User: Which surface of phosphatidylethanolamine-binding protein does this minibinder cover?

Target: MKIKSSVFENNQNIPSKYTCDGQDINPALEFSDIPENTKTLVLIMDDPDAPAGTWDHWIVFNIPTDTKEIAENEEPPGVHGKGTSNNLEYHGPCPPDREHRYFFKLYALDTELDLPEGSTKQEVEEAMQGHILDEAELIGLYKRE

Starting binder: QFLEYIIYIIYQFFSQYKKQLRRRRRRNGNSISSEEEKEMAKYFYLEMLKKIAKYYIIFYHNQ

Modelled complex:
Amino acid sequence: MKIKSSVFENNQNIPSKYTCDGQDINPALEFSDIPENTKTLVLIMDDPDAPAGTWDHWIVFNIPTDTKEIAENEEPPGVHGKGTSNNLEYHGPCPPDREHRYFFKLYALDTELDLPEGSTKQEVEEAMQGHILDEAELIGLYKRE
Amino acid sequence: QFLEYIIYIIYQFFSQYKKQLRRRRRRNGNSISSEEEKEMAKYFYLEMLKKIAKYYIIFYHNQ
Repeated sequence: MKIKSSVFENNQNIPSKYTCDGQDINPALEFSDIPENTKTLVLIMDDPDAPAGTWDHWIVFNIPTDTKEIAENEEPPGVHGKGTSNNLEYHGPCPPDREHRYFFKLYALDTELDLPEGSTKQEVEEAMQGHILDEAELIGLYKRE
Repeated sequence: QFLEYIIYIIYQFFSQYKKQLRRRRRRNGNSISSEEEKEMAKYFYLEMLKKIAKYYIIFYHNQ
């Protein structure tokens, strides 16, 4: 399984357009090589470099397996979790201190998750245990000038 | 230091407030009432304070 973006390469800079220094909209994403027995996808964007602990920027679960791409400024289909800023949608990079790593994590699950809108990353990860068929990541870098 | 946590939290919640304000203005033809803007600011400010309080408790226990 693979996750890519047309607007930045893995381990490269995220353009300011997709950050708090720009429009703060989600980048375009592409999903490929999804396992045939997959029931749903999960997308989690988080930042482990935040001083207060990992900051959860974007959580979407129960994504349909026919979702091959996410357009720029378009939330994926599925159920939206609650990020650390209480966001139910994409929250772009906004590091005030130094360069941070932003992990766009994709999971293929053999089940749907019986969780409501606004579920936290911890709740989603607990529900995924024993159901992960494959996973992939895309890492973007961002430092405010 | 806990000050570093406060600064980080302020940045995250202020960026969210700015984004939601821009969206509301675009939906309303680049306008928003003074009352509506005040209610949005109050909501984000209170949510930010709750988060700071939570992280103060976490920081204190890790001393």

Advisor: It covers mostly loops around the target's strand residue W55. The binder's first helix runs from target P51 and P96 past H91 to D24 and E89, while its second meets target A52, T84 and N86. All structures and binding outcomes here are computed predictions, not measurements.

User: Is changing the binder's I to A at position 9, Q to N at 12, Y to L at 45 and E to N at 47 neutral?

Advisor: No, it is predicted to be very detrimental, with no reliable pose. Shortening binder I9 and Q12 may uncover target W55, which both normally touch.

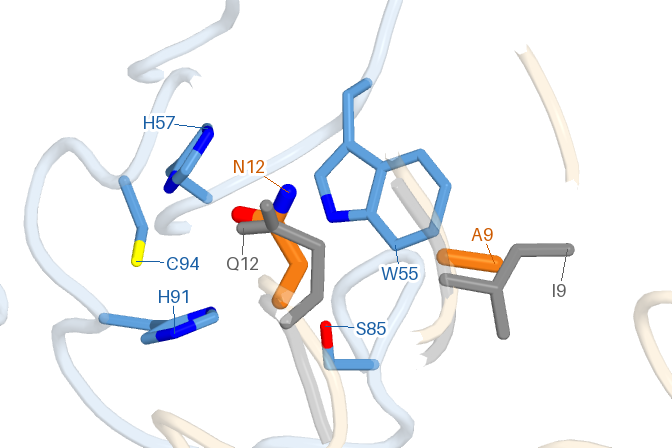
Q to N at 12 and I to A at 9 near target W55 and H91, with old side chains gray, new ones orange and target residues blue. Only one of the repeated predictions is pictured each time, with dashes for its possible hydrogen bonds; the text counts only contacts that most of the models share.

User: How does Y to V at 11, Q to V at 16, E to R at 39 and E to Q at 47 rank?

Advisor: Above the parent in predicted binding, so this variant replaces it. Binder V11 keeps target P96 but leaves R144. V16 trades a hydrogen bond to target H91 for packing against N87 and H91, which may suit a compact nonpolar group. Q47 still bonds to target N86, and R39 makes no lasting contact. No single change can be credited.

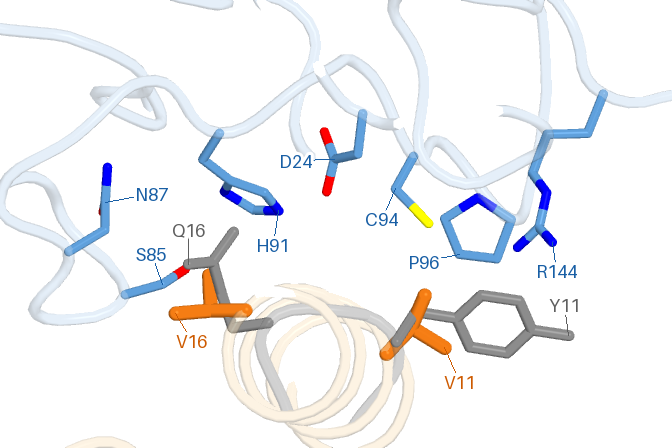
Q to V at 16 and Y to V at 11, near target N87, H91 and P96.

User: Does Y to W at 5, Q to F at 12, K to V at 19 and Y to M at 55 tighten binding?

Advisor: No, predicted binding is far weaker, and the pose is uncertain. Phenylalanine and valine side chains cannot replace the hydrogen bonds from binder Q12 and K19 to the target's backbone.

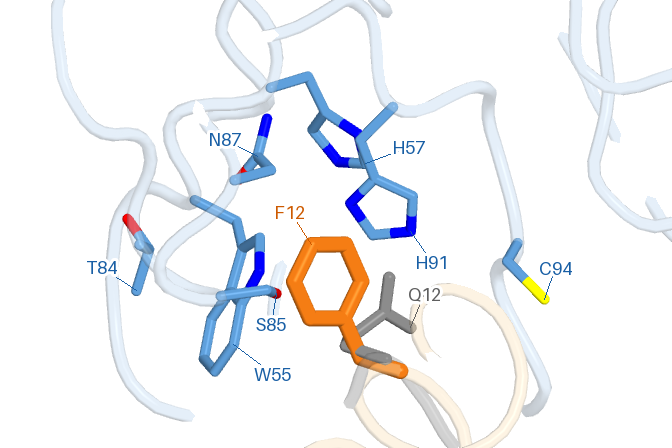
Q to F at 12, overlaid on the parent's pose, near target W55 and C94.

User: Does Y to R at 5, Y to E at 8 and S to A at 15 enhance affinity?

Advisor: No, predicted affinity falls. Binder Y8 hydrogen-bonds to target D47, whereas E8 puts a negative charge near that acid, probably unfavorably. R5 keeps its packing, while A15 loses the bond to target H91.

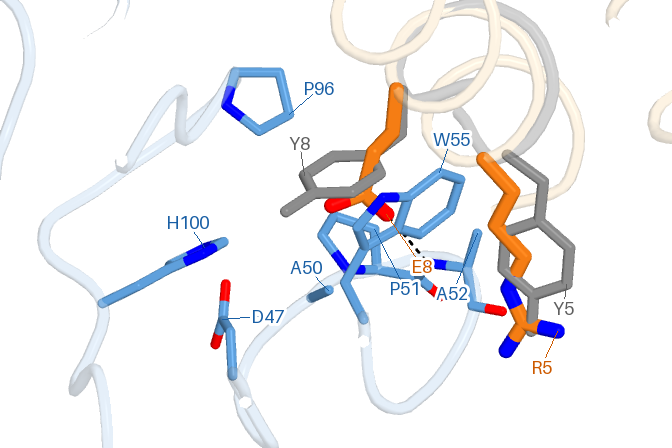
Y to E at 8 and Y to R at 5, near target D47 and P51.

User: Is Q to N at 12, Q to N at 47, K to Q at 51 and Y to G at 55 neutral?

Advisor: No, it is predicted to be detrimental. Binder N12 keeps glutamine's contacts, but the second helix loses hydrogen bonds to target N86 and T84 from the changed positions. Glycine also leaves target A52 and may destabilize that helix.

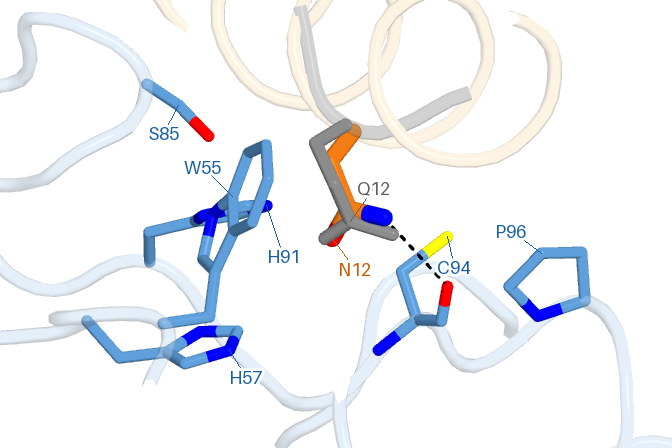
Q to N at 12, near target W55, H91 and C94.

User: Where does E to Y at 4, Y to E at 8, S to Y at 15 and R to P at 23 rank?

Advisor: Far below the parent in the predictions, without a dependable pose. Proline removes the salt bridge to target E89 and may disrupt the helix, while binder Y8 is again lost.

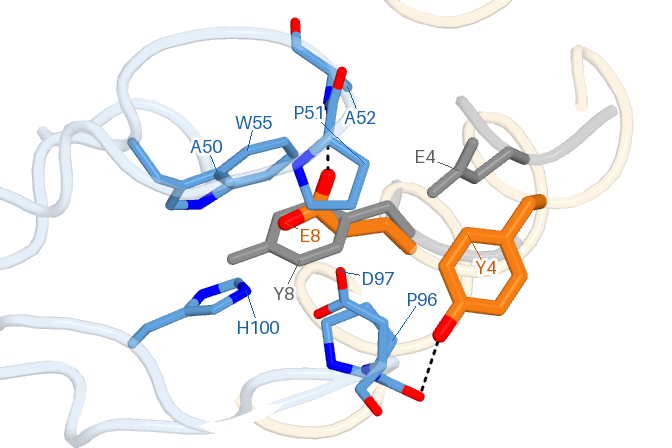
Y to E at 8 and E to Y at 4, near target P51 and D97.

User: Is binding tighter with Y to Q at 8, Q to H at 12, S to Q at 15 and K to T at 51?

Advisor: No, it is predicted to be much weaker. Binder Q8 no longer reaches target D47, A50, P51 or H100, H12 loses the backbone bond to target C94, and T51 loses contact. New bonds from Q15, including to target D24, apparently cannot compensate.

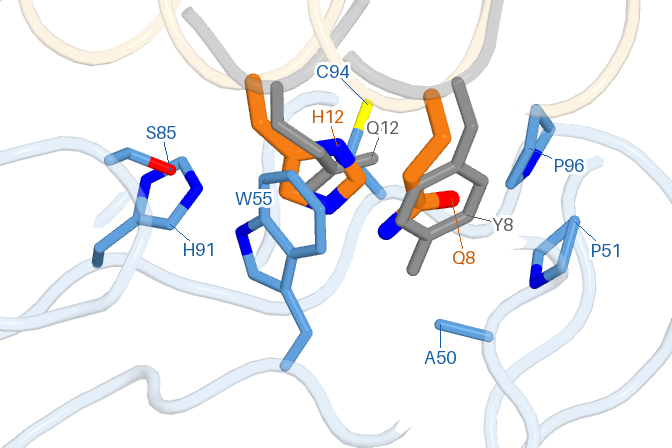
Y to Q at 8 and Q to H at 12, near target W55 and C94.

User: Is affinity enhanced by Y to F at 5, S to A at 15 and R to K at 27?

Advisor: No, predicted affinity is comparable, and the parent stays. Binder F5 packs against target P51 and A52 as tyrosine does, suggesting the hydroxyl is dispensable. A15 gives up the bond to target H91, but binder Q12 gains one. Position 27 stays off the interface.

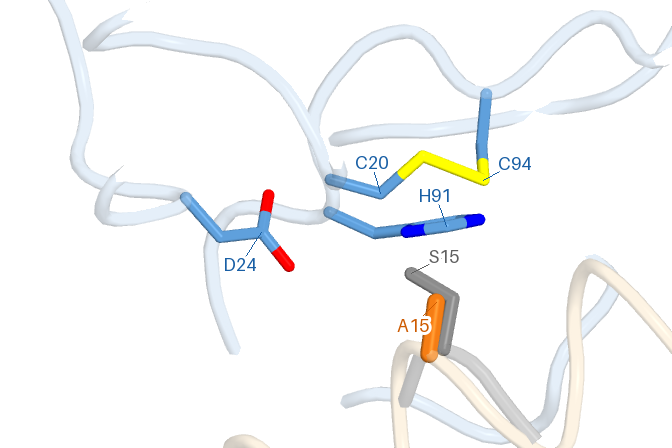
S to A at 15, near target D24 and H91.

User: Is Y to F at 5, S to A at 15, Q to N at 47 and Y to I at 55 neutral?

Advisor: Yes, it is predicted to be roughly neutral. Binder N47 keeps the bond to target N86. I55 only grazes target A52, so the tyrosine's packing there seems expendable.

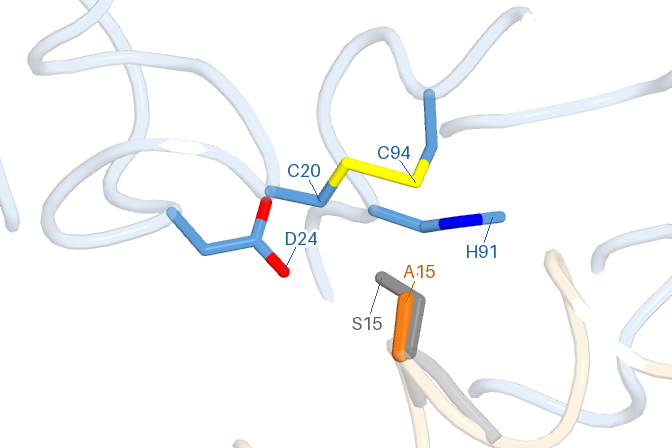
S to A at 15, beside target C20, H91 and C94.

User: How does Y to W at 8, V to H at 16 and Y to W at 55 rank?

Advisor: Far below the parent in predicted binding. Tryptophan at binder position 8 packs widely, adding target P95, but loses the bond to D47, suggesting that packing alone is insufficient. Histidine at 16 adds target S85, while tryptophan at 55 hardly reaches A52.

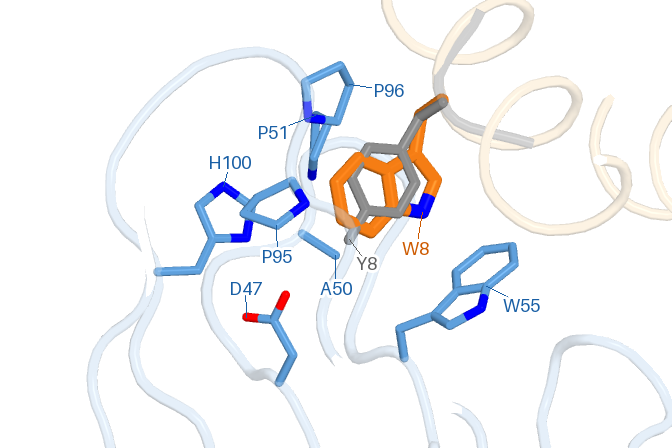
Y to W at 8, near target D47, P95 and H100.

User: Does E to R at 4, Y to N at 5, F to R at 13 and R to E at 23 tighten binding?

Advisor: No, predicted binding is weaker. Binder R4 swaps one like-charge neighbor, target D97, for another, R98. N5 loses target P51, R13 merely brushes S85, and E23 cannot pair with the acidic E89.

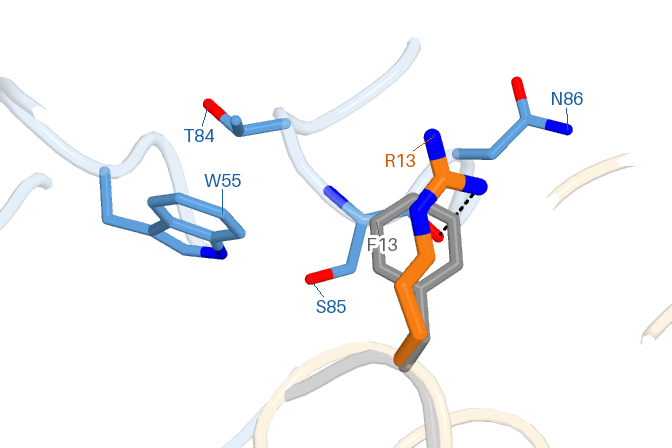
F to R at 13, near target T84, S85 and N86.

User: Does E to D at 4, Y to R at 8, Q to E at 12 and K to Q at 19 enhance affinity?

Advisor: No, predicted affinity drops sharply, with no trustworthy pose. Arginine might seem suited to target D47, but it lacks tyrosine's ring, and glutamate cannot donate binder Q12's hydrogen bond to the target's backbone.

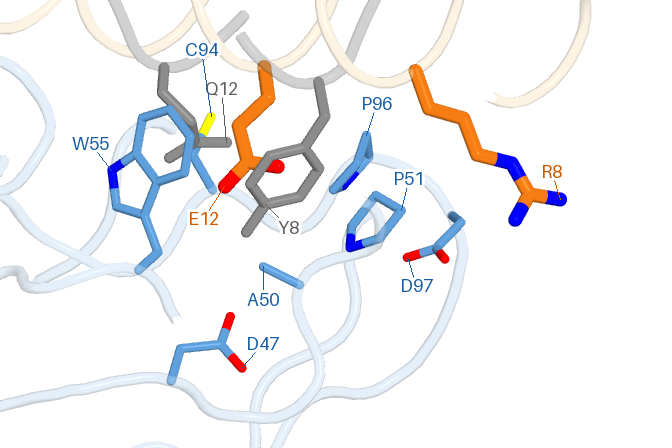
Y to R at 8 and Q to E at 12, near target D47 and C94.

User: Is I to V at 6, R to E at 26 and K to L at 51 neutral?

Advisor: No, it is predicted to be beneficial, and this variant becomes the parent. Binder L51 exchanges lysine's backbone bond to target T84 for nonpolar packing against W55, a plausible source of the gain. V6 and E26 make no lasting contact but could contribute indirectly. Binder R23 gains a bond to target N73, and Y43 takes over from Q47 in bonding to target N86.

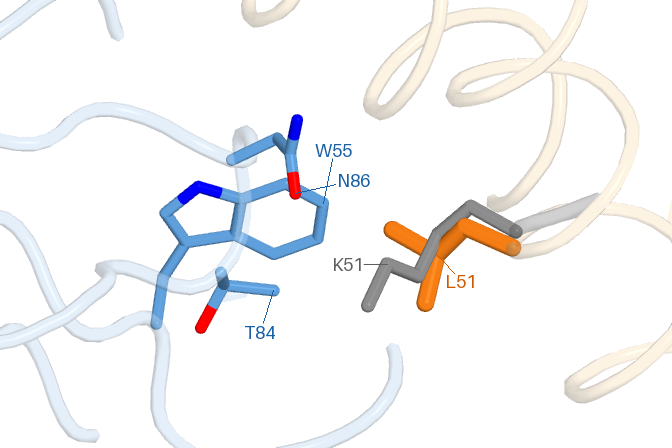
K to L at 51, near target W55 and T84.

User: Where does Y to F at 5, I to T at 7 and Y to T at 55 rank?

Advisor: Level with the parent in the predictions, so it is not kept. Binder F5 preserves its packing, and position 7 stays off the interface. T55 loses target A52 and W55 at little apparent cost.

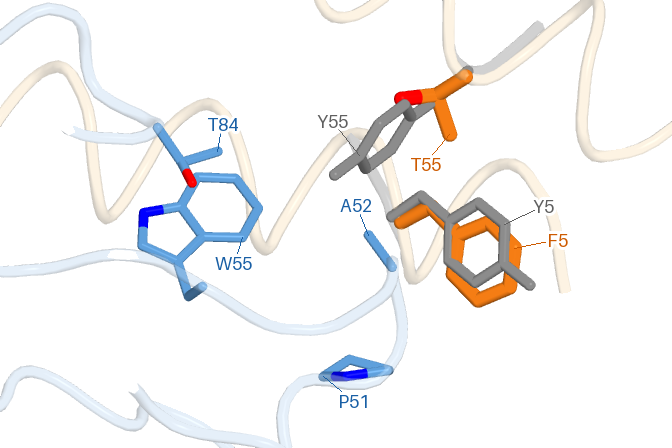
Y to F at 5 and Y to T at 55, near target P51 and A52.

User: Is binding tighter with Y to E at 5, V to D at 11, V to S at 16 and L to F at 51?

Advisor: No, it is predicted to be weaker. Binder D11 scarcely touches target P96, and S16 leaves N87 while bonding to the backbone of S85. E5 and F51 keep their packing, but binder Y8 loses its bond to target D47, which may matter.

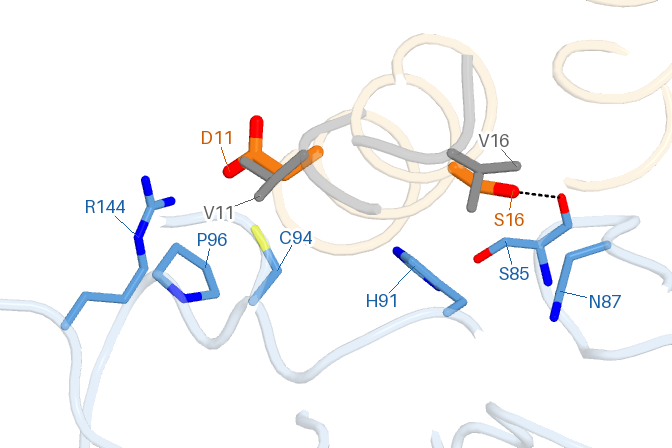
V to S at 16 and V to D at 11, near target S85 and P96.

User: Is affinity enhanced by E to Q at 4, F to E at 13 and S to T at 15?

Advisor: No, predicted affinity is greatly diminished, and the pose is unreliable. Glutamate replaces a ring resting on target S85 with a charge, and threonine may crowd target H91.

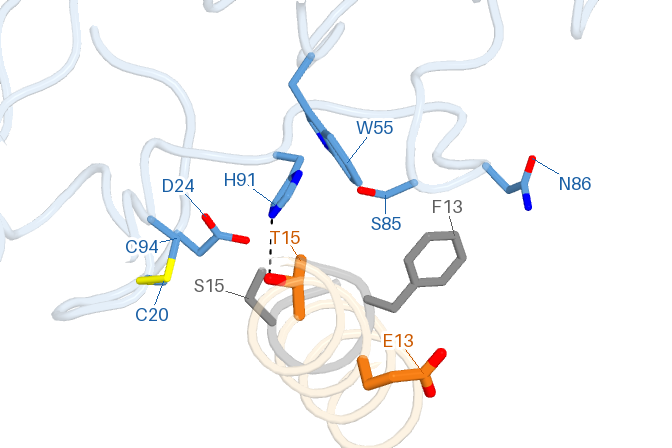
S to T at 15 and F to E at 13, near target H91 and S85.

User: Is V to T at 11, F to W at 13 and R to L at 23 neutral?

Advisor: No, it is predicted to be very detrimental. Binder T11 and W13 retain their packing, but L23 loses the salt bridge to target E89 and the bond to N73. These contacts may not explain so large a drop.

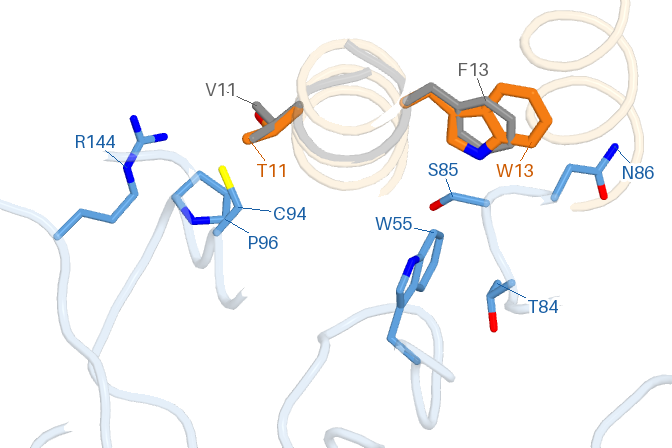
F to W at 13 and V to T at 11, near target S85 and P96.

User: How does Q to I at 12, V to F at 16, K to Q at 19 and L to F at 51 rank?

Advisor: Far below the parent in predicted binding, with no convincing pose. Isoleucine cannot make binder Q12's bond to target C94, and F16 may crowd target H91.

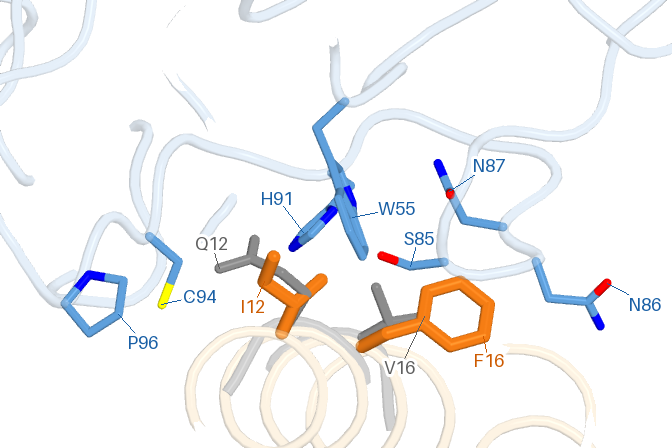
V to F at 16 and Q to I at 12, overlaid on the parent's pose, near target H91 and C94.

User: Which design is best overall, and what does this target want?

Advisor: The best is the current parent, with V6, V11, V16, E26, R39, Q47 and L51. It has a confident pose and is predicted to bind better than the start.

Final binder: QFLEYVIYIIVQFFSVYKKQLRRRRERNGNSISSEEEKRMAKYFYLQMLKLIAKYYIIFYHNQ

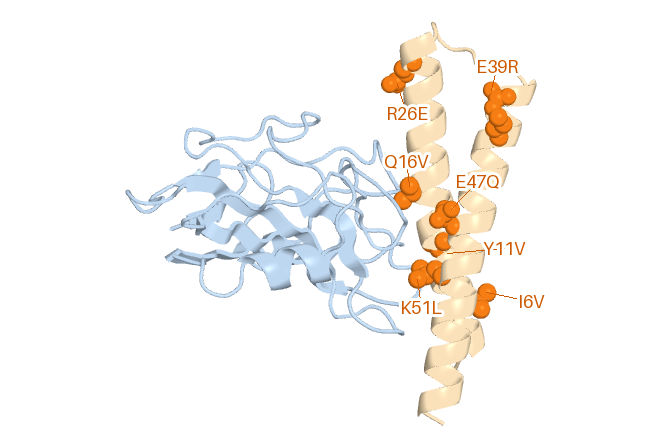
The whole final complex, with the target pale blue, the binder pale orange and the changed side chains as orange spheres.

The predictions favor a first helix with Y8 bonding to target D47 while packing among P51, W55 and P96, and Q12 bonding to the backbone of target C94. They also favor keeping binder K19 against the backbone of target D24 and Y90, and R23 paired with target E89.

Nonpolar groups suit the surrounding positions: Y or F at 5, I at 9, F at 13, V at 11 and 16, and L at 51 against target W55. Position 15 accepts small S or A, and position 55 tolerates I or T.

The predictions disfavor replacing Y8 or Q12, adding charge at 5, 11 or 13, enlarging 15 or 16, and removing the positive charge at 19 or 23. Every variant combines several changes, so these preferences remain inferences.